Researcher: The target is cytidine deaminase, with this sequence: MNRQELITEALKARDMAYAPYSKFQVGAALLTKDGKVYRGCNIENAAYSMCNCAERTALFKAVSEGDTEFQMLAVAADTPGPVSPCGACRQVISELCTKDVIVVLTNLQGQIKEMTVEELLPGAFSSEDLHDERKL

The starting binder is a nanobody: EVQLLESGGGEVQPGGSLRLSCAASGFTVSDAYLSWYRQAPGKQREWVSEIESDGLLFYAESVKGRFTISRDNAKNTLYLQMSSLRAEDTAVYYCAKAERILFYREEIHWGQGTLVTVKP

Where does it sit?

Modeller: Every structure and binding outcome here is a computational prediction, not a measurement. Numbering runs sequentially along each chain, without an antibody scheme. The binder's CDR3 loop reaches into a pocket lined by target F24, V26, C51, C53 and E55. CDR2 lies against target K113, M115, E119 and P122, while framework residues Y37 and W47 rest on the target loop from P80 to P82. Each candidate is built on the best design so far, the reference, and compared with it.

Researcher: What about F to Y at position 103 with R to S at position 105?

Modeller: In CDR3, F103 touches target C51 and C53, while R105 lies against target F24 and hydrogen bonds to the S22 backbone. The pair is predicted to leave binding about the same. Y103 meets target Y48 and C51, and S105 has no lasting contact, suggesting that the arginine side chain is dispensable here.

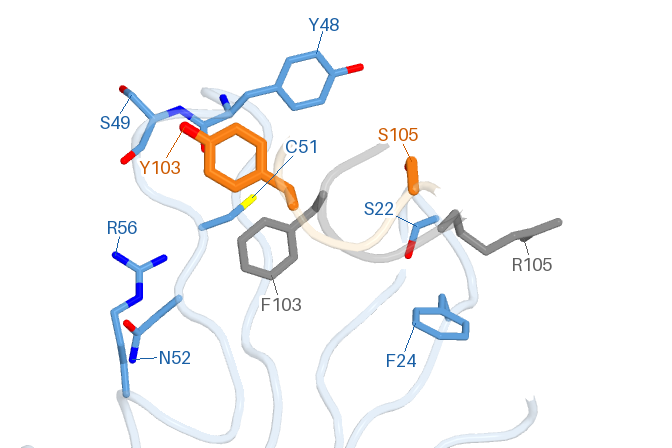
F to Y at position 103 and R to S at position 105, with old side chains gray, new ones orange, and target residues including F24, Y48 and C51 blue. The close-ups each come from a single predicted structure, whose polar contacts are dashed; the description keeps to bonds found in a majority of the models.

Researcher: And Y to F at position 104 with R to L at position 105?

Modeller: Y104 sits among target F24, V26, N42 and C53, hydrogen bonding to E55 and the A54 backbone; R105 contacts target S22 and F24. Predicted binding hardly changes. F104 shifts to target S22 and Y48, and L105 stays on target F24. Nonpolar contact may offset the lost hydrogen bonds.

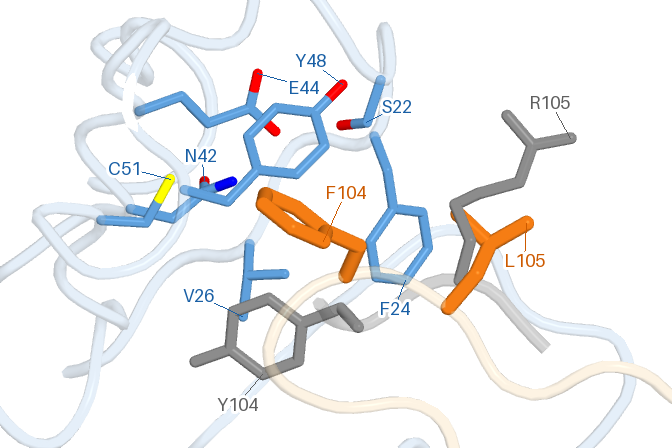
Y to F at position 104 and R to L at position 105, near target S22, F24 and Y48.

Researcher: How about L to M at position 56 with R to K at position 105?

Modeller: L56 in CDR2 leans on target E119, and R105 on target S22 and F24. These substitutions are predicted to diminish binding. No reliable bound arrangement emerges, so contacts cannot explain why.

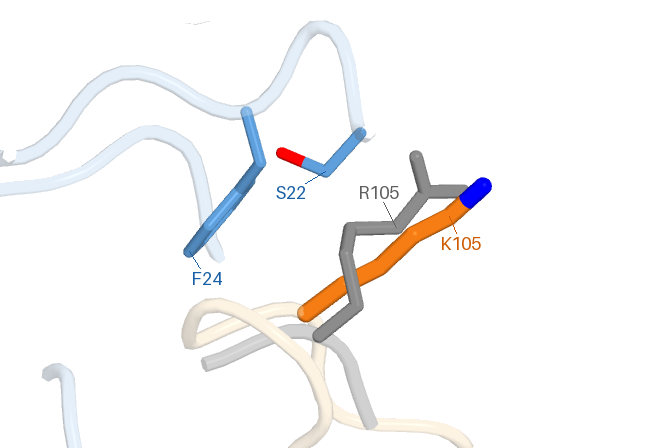
R to K at position 105, near target S22 and F24.

Researcher: What of E to M at position 52 with F to W at position 58?

Modeller: In CDR2, E52 forms a salt bridge with target K113, and F58 covers target K113 and M115. Binding is predicted to hold level. M52 touches target M115, while W58 extends to target E114 and E119 as well. The larger ring may compensate for the missing salt bridge.

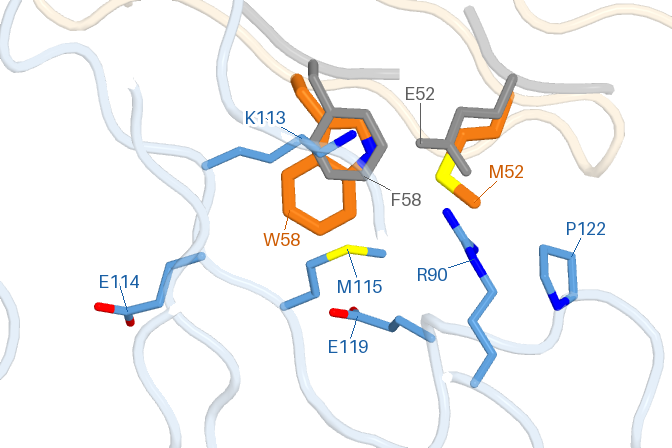
E to M at position 52 and F to W at position 58, near target K113, M115 and E119.

Researcher: And R to L at position 100 with I to L at position 108?

Modeller: These CDR3 residues touch target C86 and P80, respectively. The prediction is essentially unchanged binding. L100 only grazes target S84, L108 stays on target P80, and binder F103 gains a backbone hydrogen bond to target C86, perhaps an even trade.

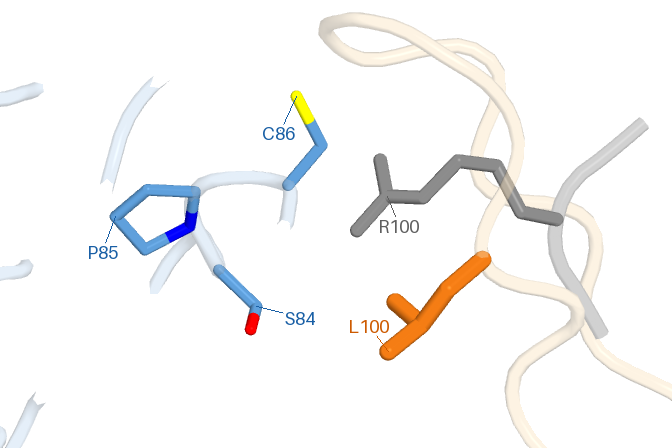
R to L at position 100, near target S84, P85 and C86.

Researcher: Consider L to R at position 56, F to D at position 58 and F to Q at position 103.

Modeller: L56 contacts target E119, F58 target K113 and M115, and F103 target C51 and C53. The combination is predicted to diminish binding. The binder cannot be placed with confidence, possibly because three hydrophobic side chains turn polar at once.

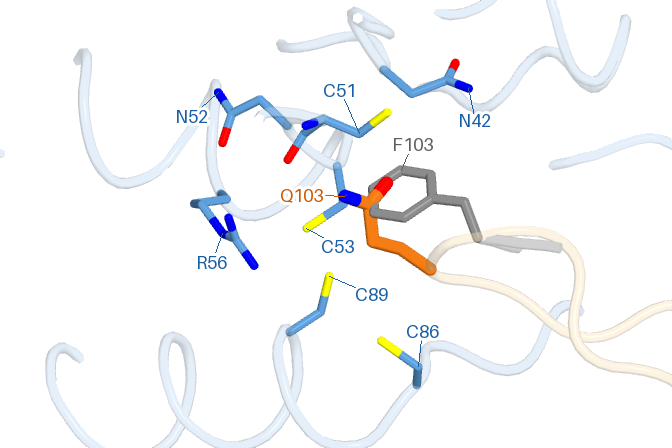
F to Q at position 103, near target C51 and C53.

Researcher: What if F to D at position 58 accompanies Y to F at position 104?

Modeller: F58 covers target K113 and M115, and Y104 bonds to target A54 and E55. This candidate is predicted to diminish binding sharply, and its placement is uncertain. Since F104 is tolerated in another pairing, suspicion falls on aspartate replacing the ring at 58, though it is not isolated.

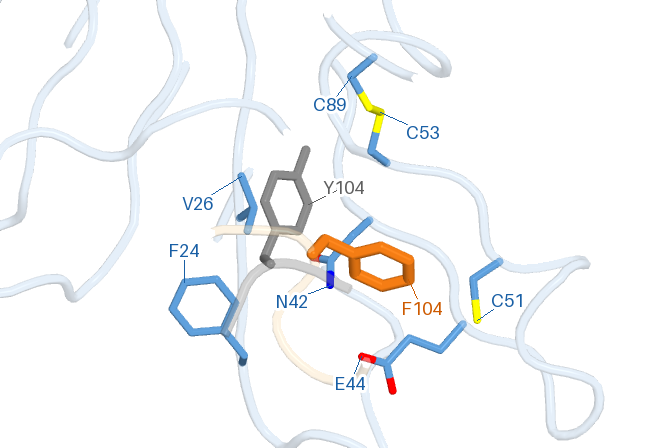
Y to F at position 104, near target F24, V26 and C53.

Researcher: And F to Q at position 58 with Y to R at position 104?

Modeller: The same rings are involved, one on target K113 and M115, the other in the pocket by target E55. Replacing them is predicted to diminish binding greatly. There is no dependable structure to inspect, but losing aromatic packing at both patches is a plausible cause.

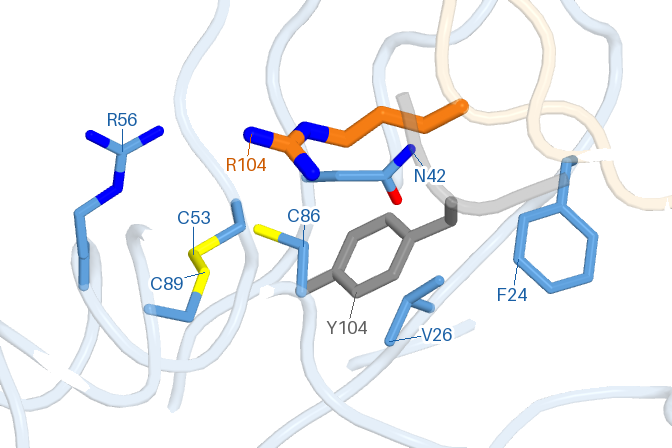
Y to R at position 104, near target F24, V26 and C53.

Researcher: How about L to I at position 56 with E to Q at position 106?

Modeller: L56 touches target E119, and E106 in CDR3 just brushes target S84. The pair is predicted to boost binding greatly and becomes the reference. I56 keeps its contact, and Q106 settles against target F24. Binder F103 gains a backbone hydrogen bond to target C86, Y104 reaches target V83 and E52 target M115, while I108 leaves target P80. Removing a charge may help CDR3 seat, although either substitution could contribute.

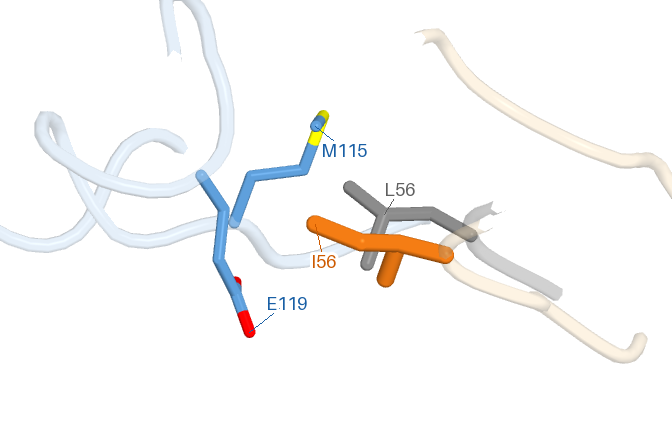
L to I at position 56, near target M115 and E119.

Researcher: What about R to D at position 100 with I to A at position 108?

Modeller: R100 rests on target C86, and I108 now has no steady partner. Together the substitutions are predicted to boost binding strongly, and both carry forward. D100 still touches target C86, A108 stays free, binder Q44 gains target Q109, and F103 loses target N52. These contacts explain little; less positive charge in the region of target R90 might help.

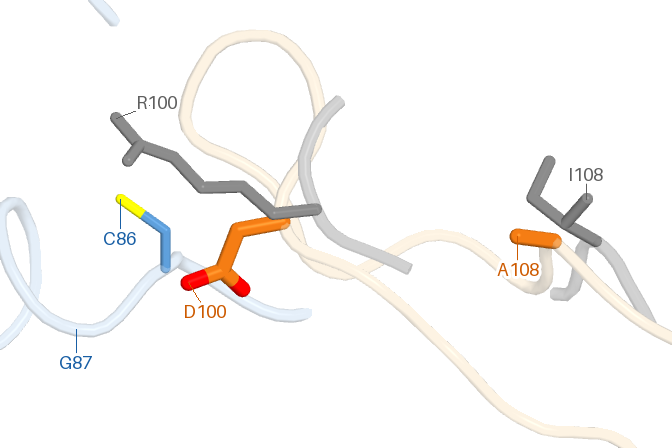
R to D at position 100 and I to A at position 108, with target C86 and G87.

Researcher: And Y to M at position 104 with R to D at position 105?

Modeller: In this reference, Y104 keeps its hydrogen bonds and also touches target V83 and P85. R105 bonds backbone to backbone with target S84 and lies against the similarly charged target R90. The pair is predicted to diminish binding severely. No trustworthy arrangement results; methionine may fill the pocket poorly, but D105 could share responsibility.

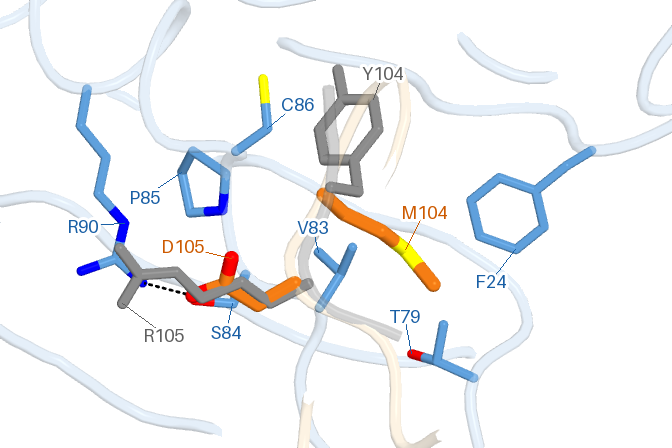
Y to M at position 104 and R to D at position 105, near target F24, S84 and R90.

Researcher: What of I to L at position 56 with F to G at position 103?

Modeller: I56 touches target E119. F103 nestles among target C51, C53, C86 and C89, with a backbone hydrogen bond to C86. Predicted binding stays much the same. L56 keeps its contact and G103 keeps that hydrogen bond, so the backbone may matter more here than the ring.

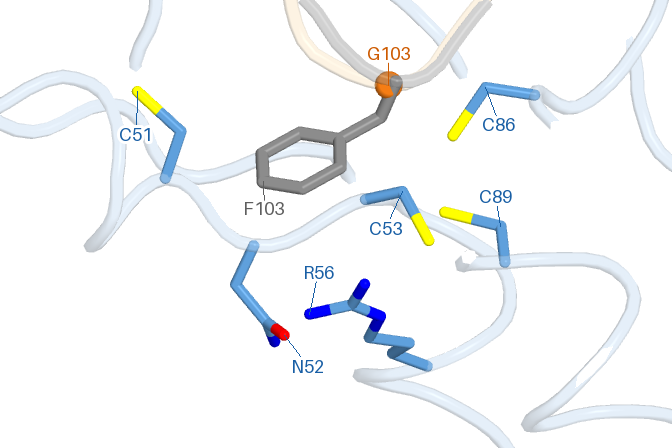
F to G at position 103, near target C51, C53, C86 and C89.

Researcher: How about S to G at position 53 with R to D at position 105?

Modeller: S53 in CDR2 touches target P122, and R105 target S84 and R90. These changes are predicted to diminish binding. G53 loses its contact, D105 retains only the backbone bond, and binder E52 leaves target M115. Lost packing may outweigh both the relief of charge repulsion and new contacts from binder L102 and Y104.

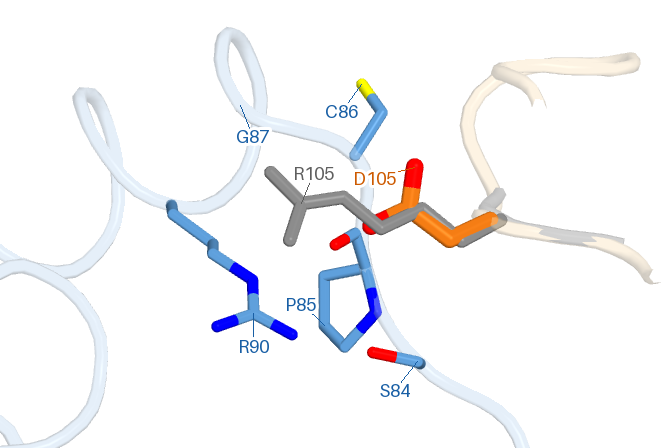
R to D at position 105, near target S84 and R90.

Researcher: Consider F to R at position 58, F to V at position 103 and R to S at position 105.

Modeller: F58 covers target K113 and M115, F103 the target's cysteines, and R105 target S84 and R90. The trio is predicted to diminish binding markedly. V103 preserves its contacts and S105 its backbone bond. R58 hydrogen bonds to the backbone of target E119 and L120 but approaches positive target R90, while binder E52 loses its salt bridge and D54 leaves target P122. Disruption of CDR2 seems the likeliest cause.

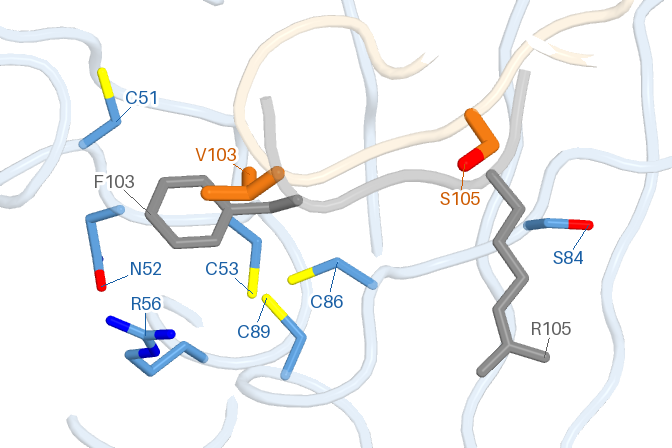
F to V at position 103 and R to S at position 105, near target C53, S84 and C86.

Researcher: And Y to K at position 104 with Q to W at position 106?

Modeller: Y104 fills the pocket, bonding to target A54 and E55, and Q106 touches target F24. This pairing is predicted to diminish binding steeply. W106 stays on target F24. K104 forms a salt bridge with target E55 but loses target C53, A54 and P85, and binder F103 loses its backbone bond. A charge pair apparently cannot replace the ring's fit, though tryptophan's bulk may also interfere.

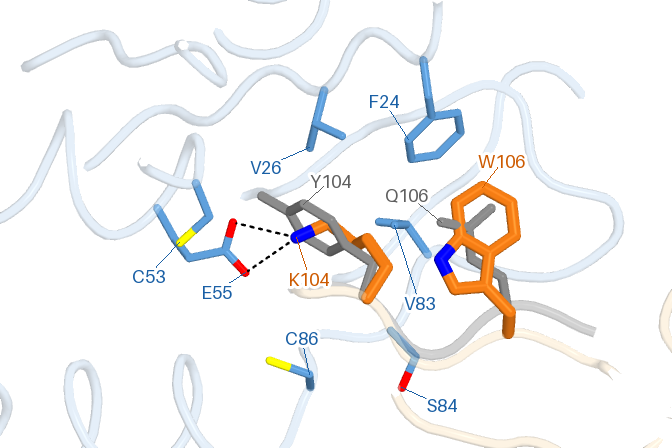
Y to K at position 104 and Q to W at position 106, near target F24 and E55.

Researcher: What about Y to D at position 33, D to S at position 54 and I to L at position 56?

Modeller: Y33 in CDR1 has no stable contact, D54 touches target P122, and I56 target E119. The set is predicted to boost binding and becomes the reference. D33 remains free and S54 and L56 keep the same partners, while binder Q44 and E52 lose target Q109 and M115, respectively. The contacts do not account for the gain.

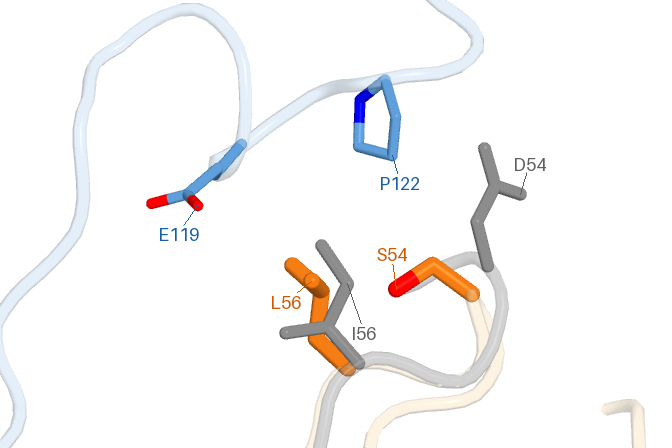
D to S at position 54 and I to L at position 56, near target E119 and P122.

Researcher: And L to E at position 56, D to M at position 100 and Y to M at position 104?

Modeller: L56 touches target E119, D100 target C86, and Y104 the pocket around target E55. This candidate is predicted to diminish binding substantially. M100 keeps its contact, but E56 puts a negative charge beside target E119, and M104 lacks the hydrogen bonds to target A54 and E55. Both repulsion and lost bonds probably contribute.

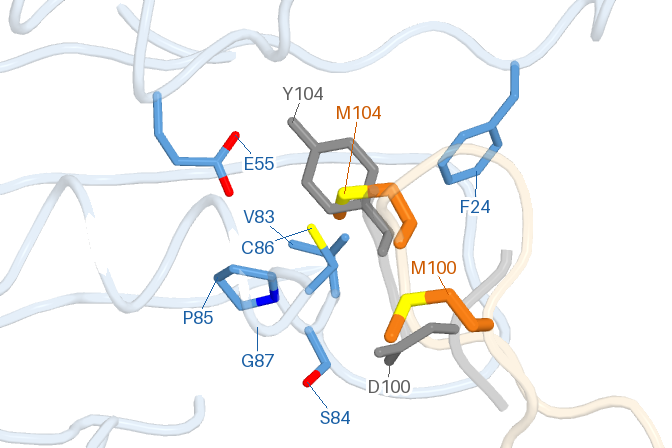
D to M at position 100 and Y to M at position 104, near target F24, E55 and C86.

Researcher: Which design ranks highest overall?

Modeller: The one carrying D33, S54, D100, Q106 and A108, with position 56 back at leucine. Together these are predicted to boost binding greatly over the start. Its sequence is: EVQLLESGGGEVQPGGSLRLSCAASGFTVSDADLSWYRQAPGKQREWVSEIESSGLLFYAESVKGRFTISRDNAKNTLYLQMSSLRAEDTAVYYCAKAEDILFYRQEAHWGQGTLVTVKP

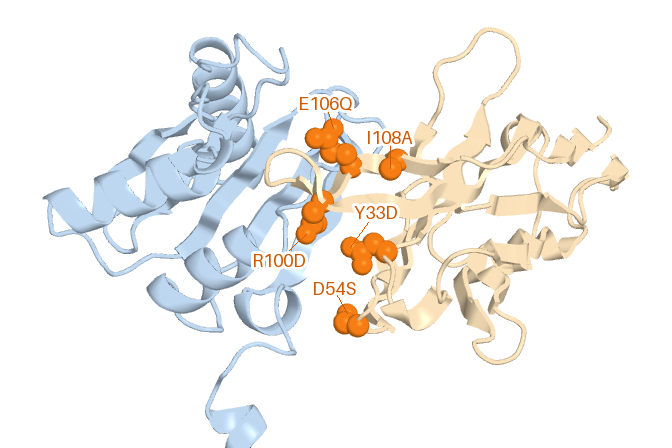
The whole final complex, with the target pale blue, the binder pale orange and side chains that differ from the start as orange spheres.

Researcher: What does this target want from a binder?

Modeller: The predictions favor two aromatic anchors. Binder Y104 fills the pocket and hydrogen bonds to target A54 and E55, while F58 covers target K113 and M115. Phenylalanine at 104 and tryptophan at 58 each appear tolerable in one pairing. Binder positions 103 and 105 supply backbone bonds to target C86 and S84 and accept some side-chain variety. Acidic binder E50 and E52 pair with target K113, E52 also with target R90, and framework Y37 and W47 hold the loop around target G81.

The predictions also favor leucine or isoleucine at 56, neutral Q106, and D100 with A108, although individual contributions remain unresolved. They disfavor candidates with polar or charged residues at 58, nonaromatic residues at 104, charge at 56 or aspartate at 105.